Side-chain swaps in a nanobody against YunG

A loop proline marks the centre of this site on YunG, from Bradyrhizobium, and several side chains of a 121-residue nanobody gather around it.

Target sequence: MSFDPDDVHRALCRAWSLATASQWTASNPAAGQCNVTSLLIHELFGGELLKTPLPAGEHFYNRIGGKRYDFTASQFDAPIDYLDLPASRADAERGATRDELAELRAAFGKRSSRSEG

Starting nanobody: QVQLQESGGGLVQPGGSLRLSCAASGFKFSDYAVSWVRQAPGEGREWVSTINWDGSAAYYADSVEGRFTIARDNVKNTLYLLMDSLKSDDTAVYYCARGDDKGGGGGAAYWGQGTQVTVSS

The two are predicted to dock like this:
């Protein structure tokens, strides 16, 4: 799958579940998903992992082709302040279990590989 | 169950200092980033500072950088905010906060009851 942000976001929305983060709900499917999502996007499309501090802790997202992408931004009720700090895989992995990431990888792969690639 | 208890607030003169404490219990404190957030009367919550799980990185709002220091003691399960050069604009209830997950994720935060800091005019 080439990197098309709209297609990626649609596939992610269909892939997120209670198995990818326990905070998931039908009305907020991105809730709690930033660690697994940023890690998967980094695996598939490269670029950089980024983070910004929030009251709830560190929030993770991606830079791809020089542009910021926060695919889980819909979890927030209001805009957040992006400091675009560099993050490591180890940073993001602290909030993602191996099983959660594996589930997202499998679910995203199914939804992103429909008919025409 | 997650408990966060703030203390150390009070009335101080402009230019003064205070040290706030937040006692954490009911979870493994050393697994979580933790934050200070403040709320002045009639205003929304304003993020003040966050420190990562082992204290190796700390972040500050522009309004407090250079004046406030966040610290944690993972043996005593306590978060601190050392406030120097206090101004009237720092008057607020200060809360400590932790997220739902170890790495954050943007979900709901757990909050303490708050401690009042008042900087006299």
């Amino acid at each position: 799958m080439s990197f098309d942000p709209d297609d990626v976001h649609r596939a992610l929305c269909r892939a997120w579940s209670l198995a990818t983060a326990s905070q998931w709900t039908a009305s907020n499917p991105a809730a709690g998903q930033c660690n697994v999502t940023s890690l998967l996007i980094h695996e598939l499309f490269g670029g950089e992992l980024l983070k910004t501090p929030l009251p709830a802790g560190e929030h993770f997202y991606n830079r791809i082709g020089g542009k910021r992408y926060d695919f889980t931004a819909s979890q927030f009720d209001a805009p957040i302040d992006y400091l675009d700090l560099p993050a490591s895989r180890a940073d993001a992995e602290r909030g993602a279990t191996r099983d959660e990431l594996a589930e997202l990888r499998a679910a995203f792969g199914k939804r992103s590989s429909r008919s025409e690639g | 169950q997650v408990q966060l208890q703030e203390s150390g607030g009070g009335l101080v003169q402009p230019g003064g200092s205070l040290r706030l404490s937040c006692a954490a219990s009911g979870f493994k404190f050393s697994d979580y980033a933790v934050s200070w957030v403040r709320q002045a009367p009639g205003e929304g919550r304003e993020w003040v500072s966050t420190i990562n799980w082992d204290g190796s990185a700390a972040y500050y709002a522009d309004s407090v950088e250079g004046r406030f220091t966040i610290a944690r003691d993972n043996v005593k399960n306590t978060l601190y905010l050392l406030m120097d050069s206090l101004k009237s604009d720092d008057t607020a209830v200060y809360y400590c906060a932790r997220g739902d997950d170890k790495g954050g994720g943007g979900g709901a935060a757990y909050w303490g009851q708050g401690t009042q800091v008042t900087v006299s005019s």

Every structure and binding outcome here comes from computation, and none from experiment. Numbering is sequential along each chain, with no antibody scheme applied.

That proline, target P55, meets binder S35 in CDR1 and framework residues V37 and W47. In CDR2, binder T50 hydrogen-bonds to the backbone of target L54, W53 rests against target R94, and Y59 hydrogen-bonds to target K51 and E58. CDR3 reaches target Q23 and A56. Each mutant is made from, and compared with, the incumbent, the best design so far.

1. S35F lowers predicted affinity. The CDR1 serine lies against target P55 and hydrogen-bonds to the backbone of L54 and P55, whereas the mutant cannot be placed reliably. Phenylalanine has no hydroxyl and is probably too large for the space.

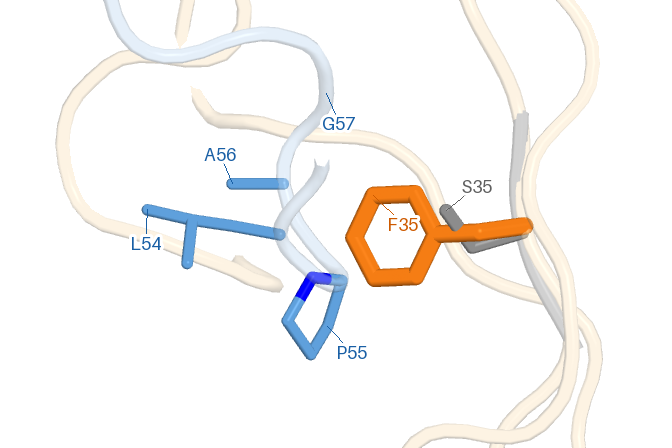
S35F overlaid on the earlier pose, with the old side chain gray, the new one orange and target L54, P55, A56 and G57 blue. Dashes in these pictures mark polar contacts in a single prediction; the text counts only contacts that most of the models share.

2. G107I raises predicted affinity sharply and becomes the incumbent. The CDR3 glycine only grazes target A56 and Q75, while isoleucine hydrogen-bonds through its backbone to target Q23. Binder D100 gains contacts with target S22 and Q23, although binder T50, Y59 and G99 give up contacts. A branched residue may steady this glycine-rich loop.

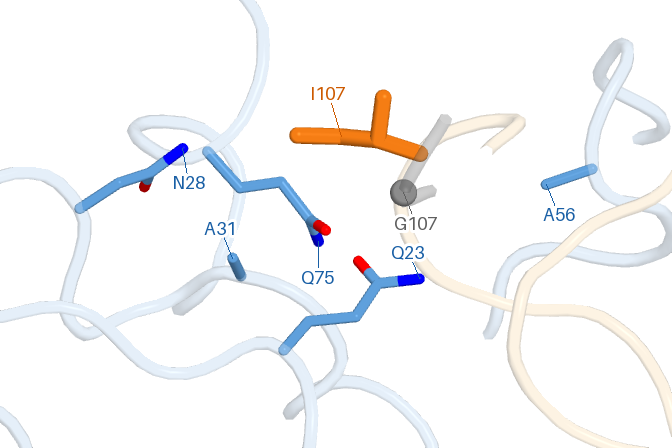
G107I beside target Q23, A56 and Q75.

3. With W53Y/G104H, predicted affinity falls. In CDR2, tyrosine keeps tryptophan's contact with target R94. In CDR3, histidine replaces a loosely engaged glycine, meeting target A21 and bonding to the backbone of G32 and G95. Hydrogen bonds from binder D100 to target S22 and binder G105 to target E58 disappear, which may outweigh the gains; neither swap can be blamed alone.

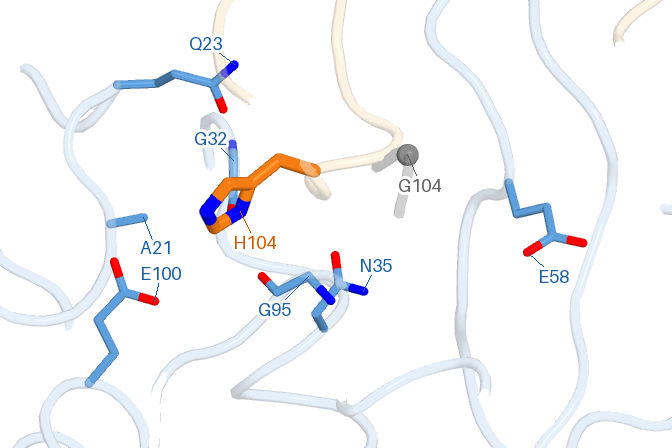
G104H among target A21, G32, E58 and G95.

4. Predicted affinity falls with I107P. Proline reaches target F76, but the backbone bond to target Q23 goes, as does the bond from binder S35 to target L54. Proline's missing amide hydrogen and constrained backbone may suit this stretch of CDR3 poorly.

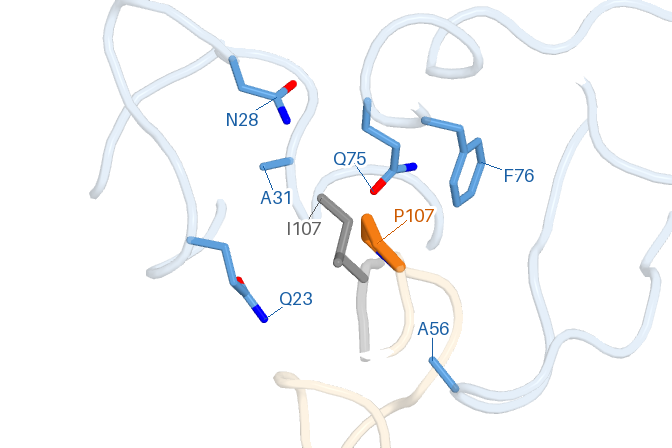
I107P near target Q23, Q75 and F76.

5. G104L/I107V brings a steep fall in predicted affinity. In the incumbent's CDR3, G104 skims target N35 and A56 through E58, and I107 bonds to target Q23. The mutant has no dependable pose, so contacts cannot explain the loss or divide it between the swaps.

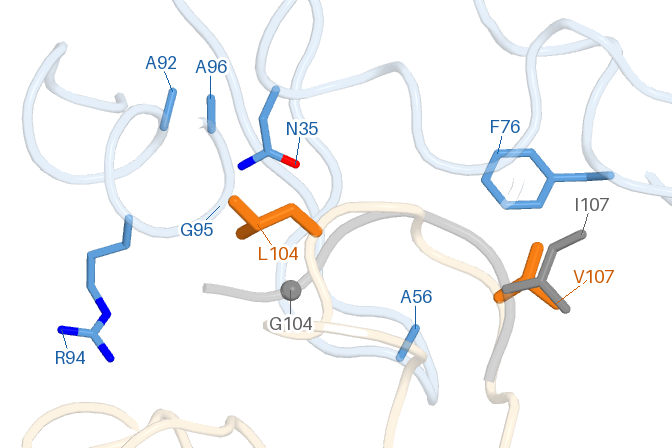
G104L/I107V overlaid on the earlier pose, near target N35, A56, F76 and R94.

6. Predicted affinity rises with D101K, which is carried forward. The CDR3 aspartate hydrogen-bonds to target S22; lysine instead bonds to target N35 and the backbone of G32 and G95, and lies along G95. Its length and amino group plausibly let it donate hydrogen bonds where aspartate cannot.

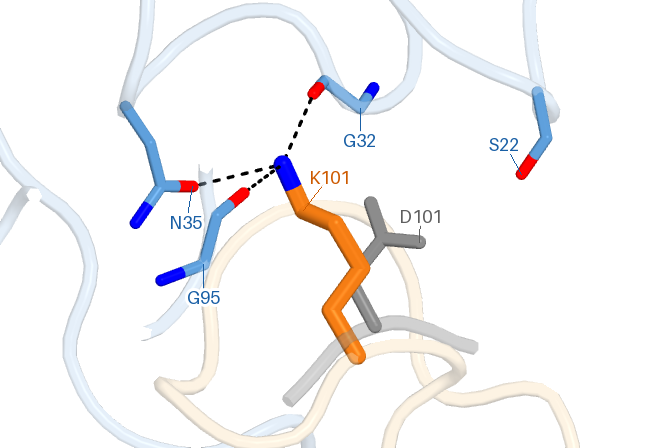
D101K with target S22, G32, N35 and G95.

7. A97Y/G99M sends predicted affinity far down. Both small residues at the base of CDR3 lightly touch target P55, and the mutant yields no trustworthy placement. Crowding beside the target loop is a reasonable guess, though either swap could be responsible.

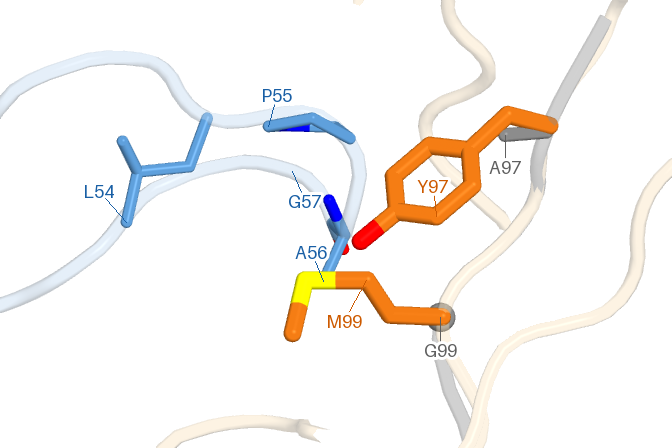
A97Y/G99M overlaid on the earlier pose, beside target L54 through G57.

8. I107V leaves predicted affinity about level, and the incumbent stays. Isoleucine at this stage bonds to target Q23 and leans on Q75, while valine leans on target F76. Binder Y59 regains its bond to target K51 as binder K101 loses its bond to target N35. Valine's tolerance here points toward G104L as the trouble in mutant 5, although the backgrounds differ.

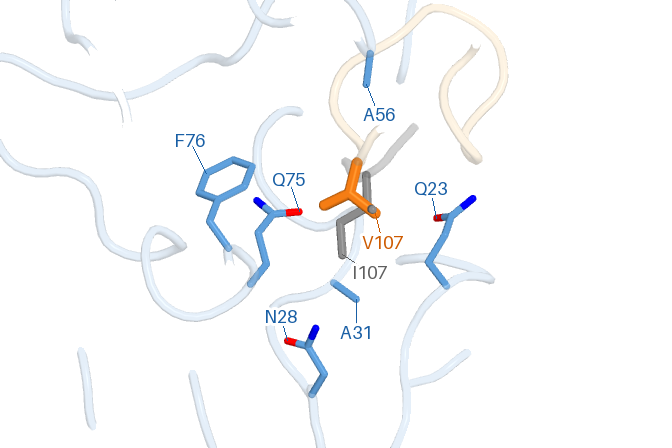
I107V beside target Q23, Q75 and F76.

9. I107E cuts predicted affinity heavily. Glutamate keeps only a glancing contact with target Q23 and none with Q75. The pose moves, giving binder D54 a salt bridge to target R94 but breaking the bond from binder S35 to target L54. A charge seems ill suited to a spot that accepts isoleucine and valine.

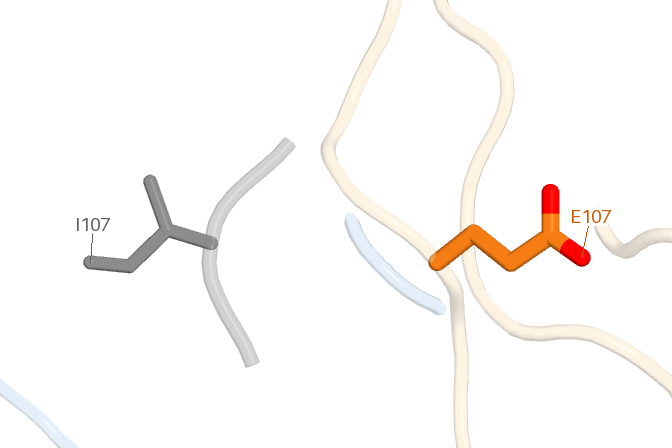
I107E with the old binder overlaid on the new pose and no target residue near enough to draw.

10. For Y59R/A108I, predicted affinity falls a long way. The CDR2 tyrosine covers target P53 and L85 and bonds to E58; arginine stays on P53 and forms a salt bridge with target D81. In CDR3, isoleucine meets target P55 and A56 as alanine does. The nanobody shifts, and its S35, V37 and W47 lose contacts around the central proline, probably costing more than new salt bridges repay. Neither swap is isolated.

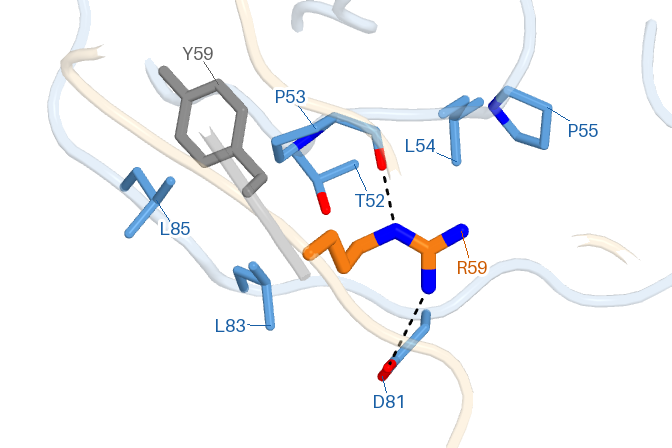
Y59R among target P53, D81, L83 and L85.

11. D100N/G103W raises predicted affinity, and the pair joins the incumbent. Tryptophan settles against target R94 and G95, which glycine only brushes, while asparagine gives up aspartate's bond to target S22 and most of its contact with Q23. Elsewhere in CDR3, K101 gains target Q23 and I107 gains target F76. The broad indole may supply useful packing, but this mutant does not separate the swaps.

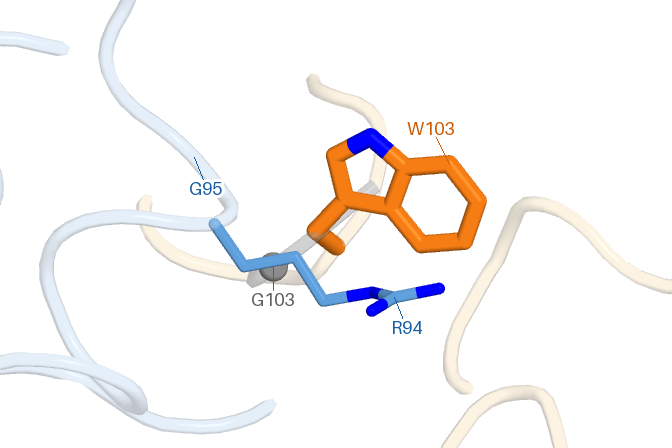
G103W with target R94 and G95.

12. Predicted affinity drops steeply with K102N. Lysine and asparagine at this CDR3 position both make only faint contact with target G95, so the contacts leave the result unexplained.

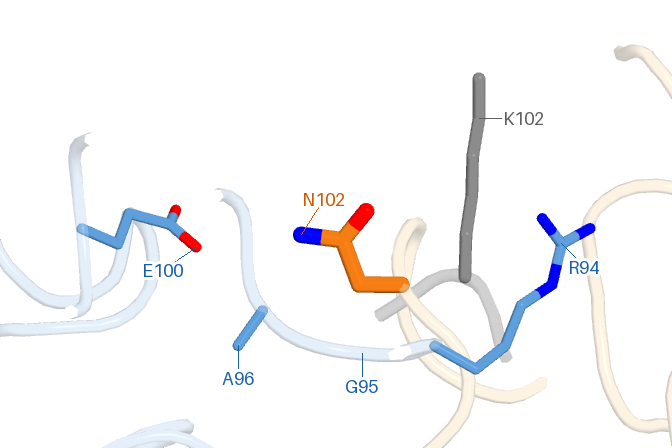
K102N near target R94, G95, A96 and E100.

13. A33W produces a large fall in predicted affinity. The CDR1 alanine scarcely reaches target A56 and G57, whereas tryptophan presses on G57 and E58. Binder N100 gains bonds to target A56, but binder K101 loses target Q23 and G95. The added bulk appears to rearrange CDR3 unfavorably.

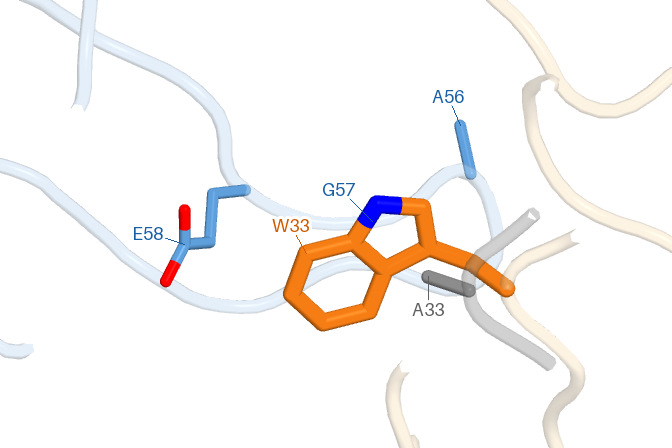
A33W beside target A56, G57 and E58.

14. With W53E/K101P, predicted affinity plunges, and no reliable pose emerges. The swaps remove a CDR2 ring from target R94 and a CDR3 lysine from target Q23, G32 and G95. Either loss could matter, and any attraction between glutamate and arginine seems insufficient to compensate.

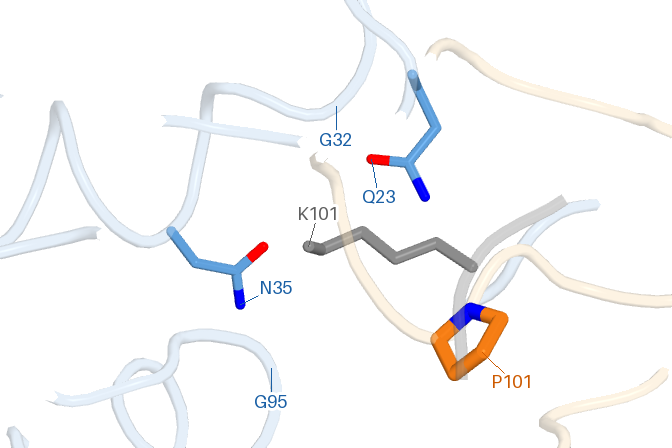
K101P overlaid on the earlier pose, with target Q23, G32, N35 and G95.

15. W103G lowers predicted affinity greatly. Glycine forms a backbone bond with target G95, but the ring's packing against R94 and G95 is gone, and binder K101 loses target Q23 and G95. Because binder N100 remains, this isolates the tryptophan's value in the incumbent, perhaps partly as a support for K101.

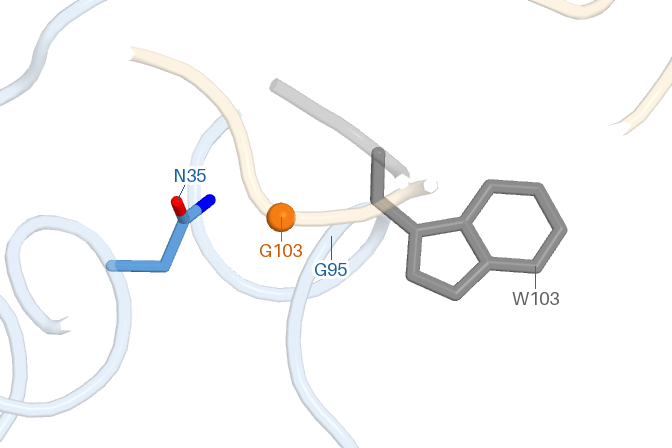
W103G with the old binder overlaid on the new pose, near target N35 and G95.

16. Predicted affinity falls sharply for S35D/W103M, which cannot be positioned with confidence. Aspartate brings a charge where the CDR1 serine bonds to the backbone of target P55, and methionine replaces the CDR3 ring on target R94 and G95. Both are plausible liabilities, in unknown proportion.

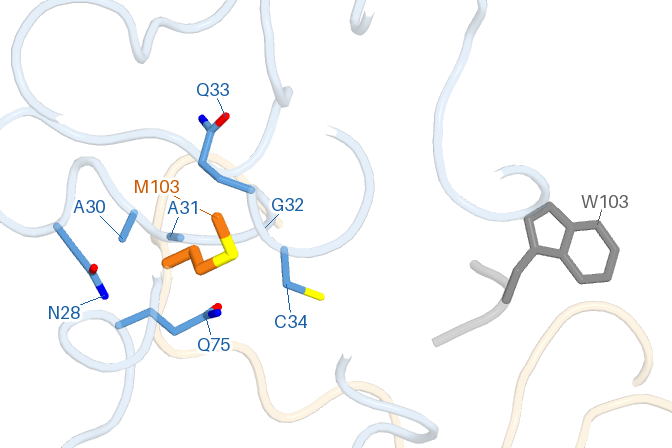
W103M overlaid on the earlier pose, near target N28, G32, C34 and Q75.

17. G105S makes predicted affinity fall steeply. Serine keeps glycine's backbone bond to target E58, adds another hydrogen bond there and touches target A56 through H59. Binder I107, however, leaves target Q75 and F76. Glycine may allow a CDR3 shape that serves both patches.

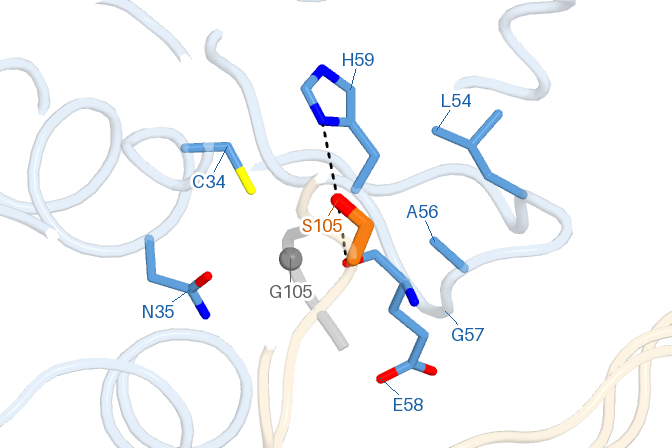
G105S beside target A56, G57, E58 and H59.

The best design of the series is mutant 11, carrying D100N/D101K/G103W/G107I. Its predicted affinity is far above the starting design's, and its interface is modelled with confidence.

Final nanobody: QVQLQESGGGLVQPGGSLRLSCAASGFKFSDYAVSWVRQAPGEGREWVSTINWDGSAAYYADSVEGRFTIARDNVKNTLYLLMDSLKSDDTAVYYCARGNKKWGGGIAAYWGQGTQVTVSS

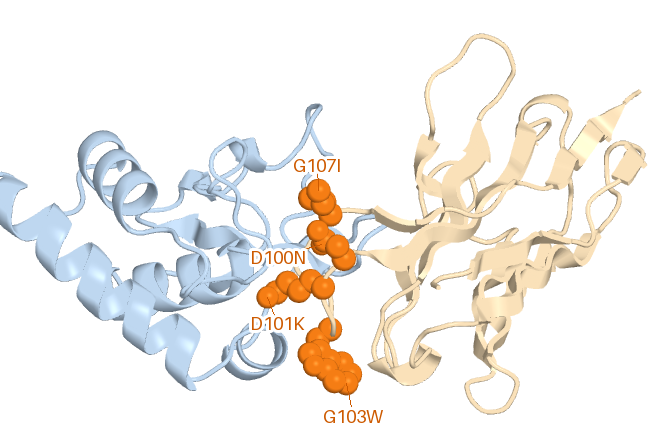
The whole final complex, with the target pale blue, the binder pale orange and the side chains of D100N/D101K/G103W/G107I as orange spheres.

The predictions favor a binder that holds the target's P53 to P55 stretch with small hydroxyl residues, S35 and T50, and hydrophobic V37 and W47. Aromatic binder residues flank this core, Y59 on target P53, E58 and L85 and W53 on target R94, though neither is swapped alone.

In CDR3 they favor lysine at 101 reaching the backbone of target G95, tryptophan at 103 against target R94 and G95, glycine at 105 bonding to the backbone of target E58, and isoleucine or valine at 107 near target F76. Binder K102 is preferred to asparagine for reasons the contacts do not show, and N100 has no demonstrated benefit of its own.

They disfavor bulk at binder 33 and 35, serine at 105, and proline or glutamate at 107. Larger residues at 97, 99 and 104 are also suspect, on the evidence of paired swaps only. Added contacts tend not to raise predicted affinity when they loosen the hold around target P55 or displace binder K101 or I107.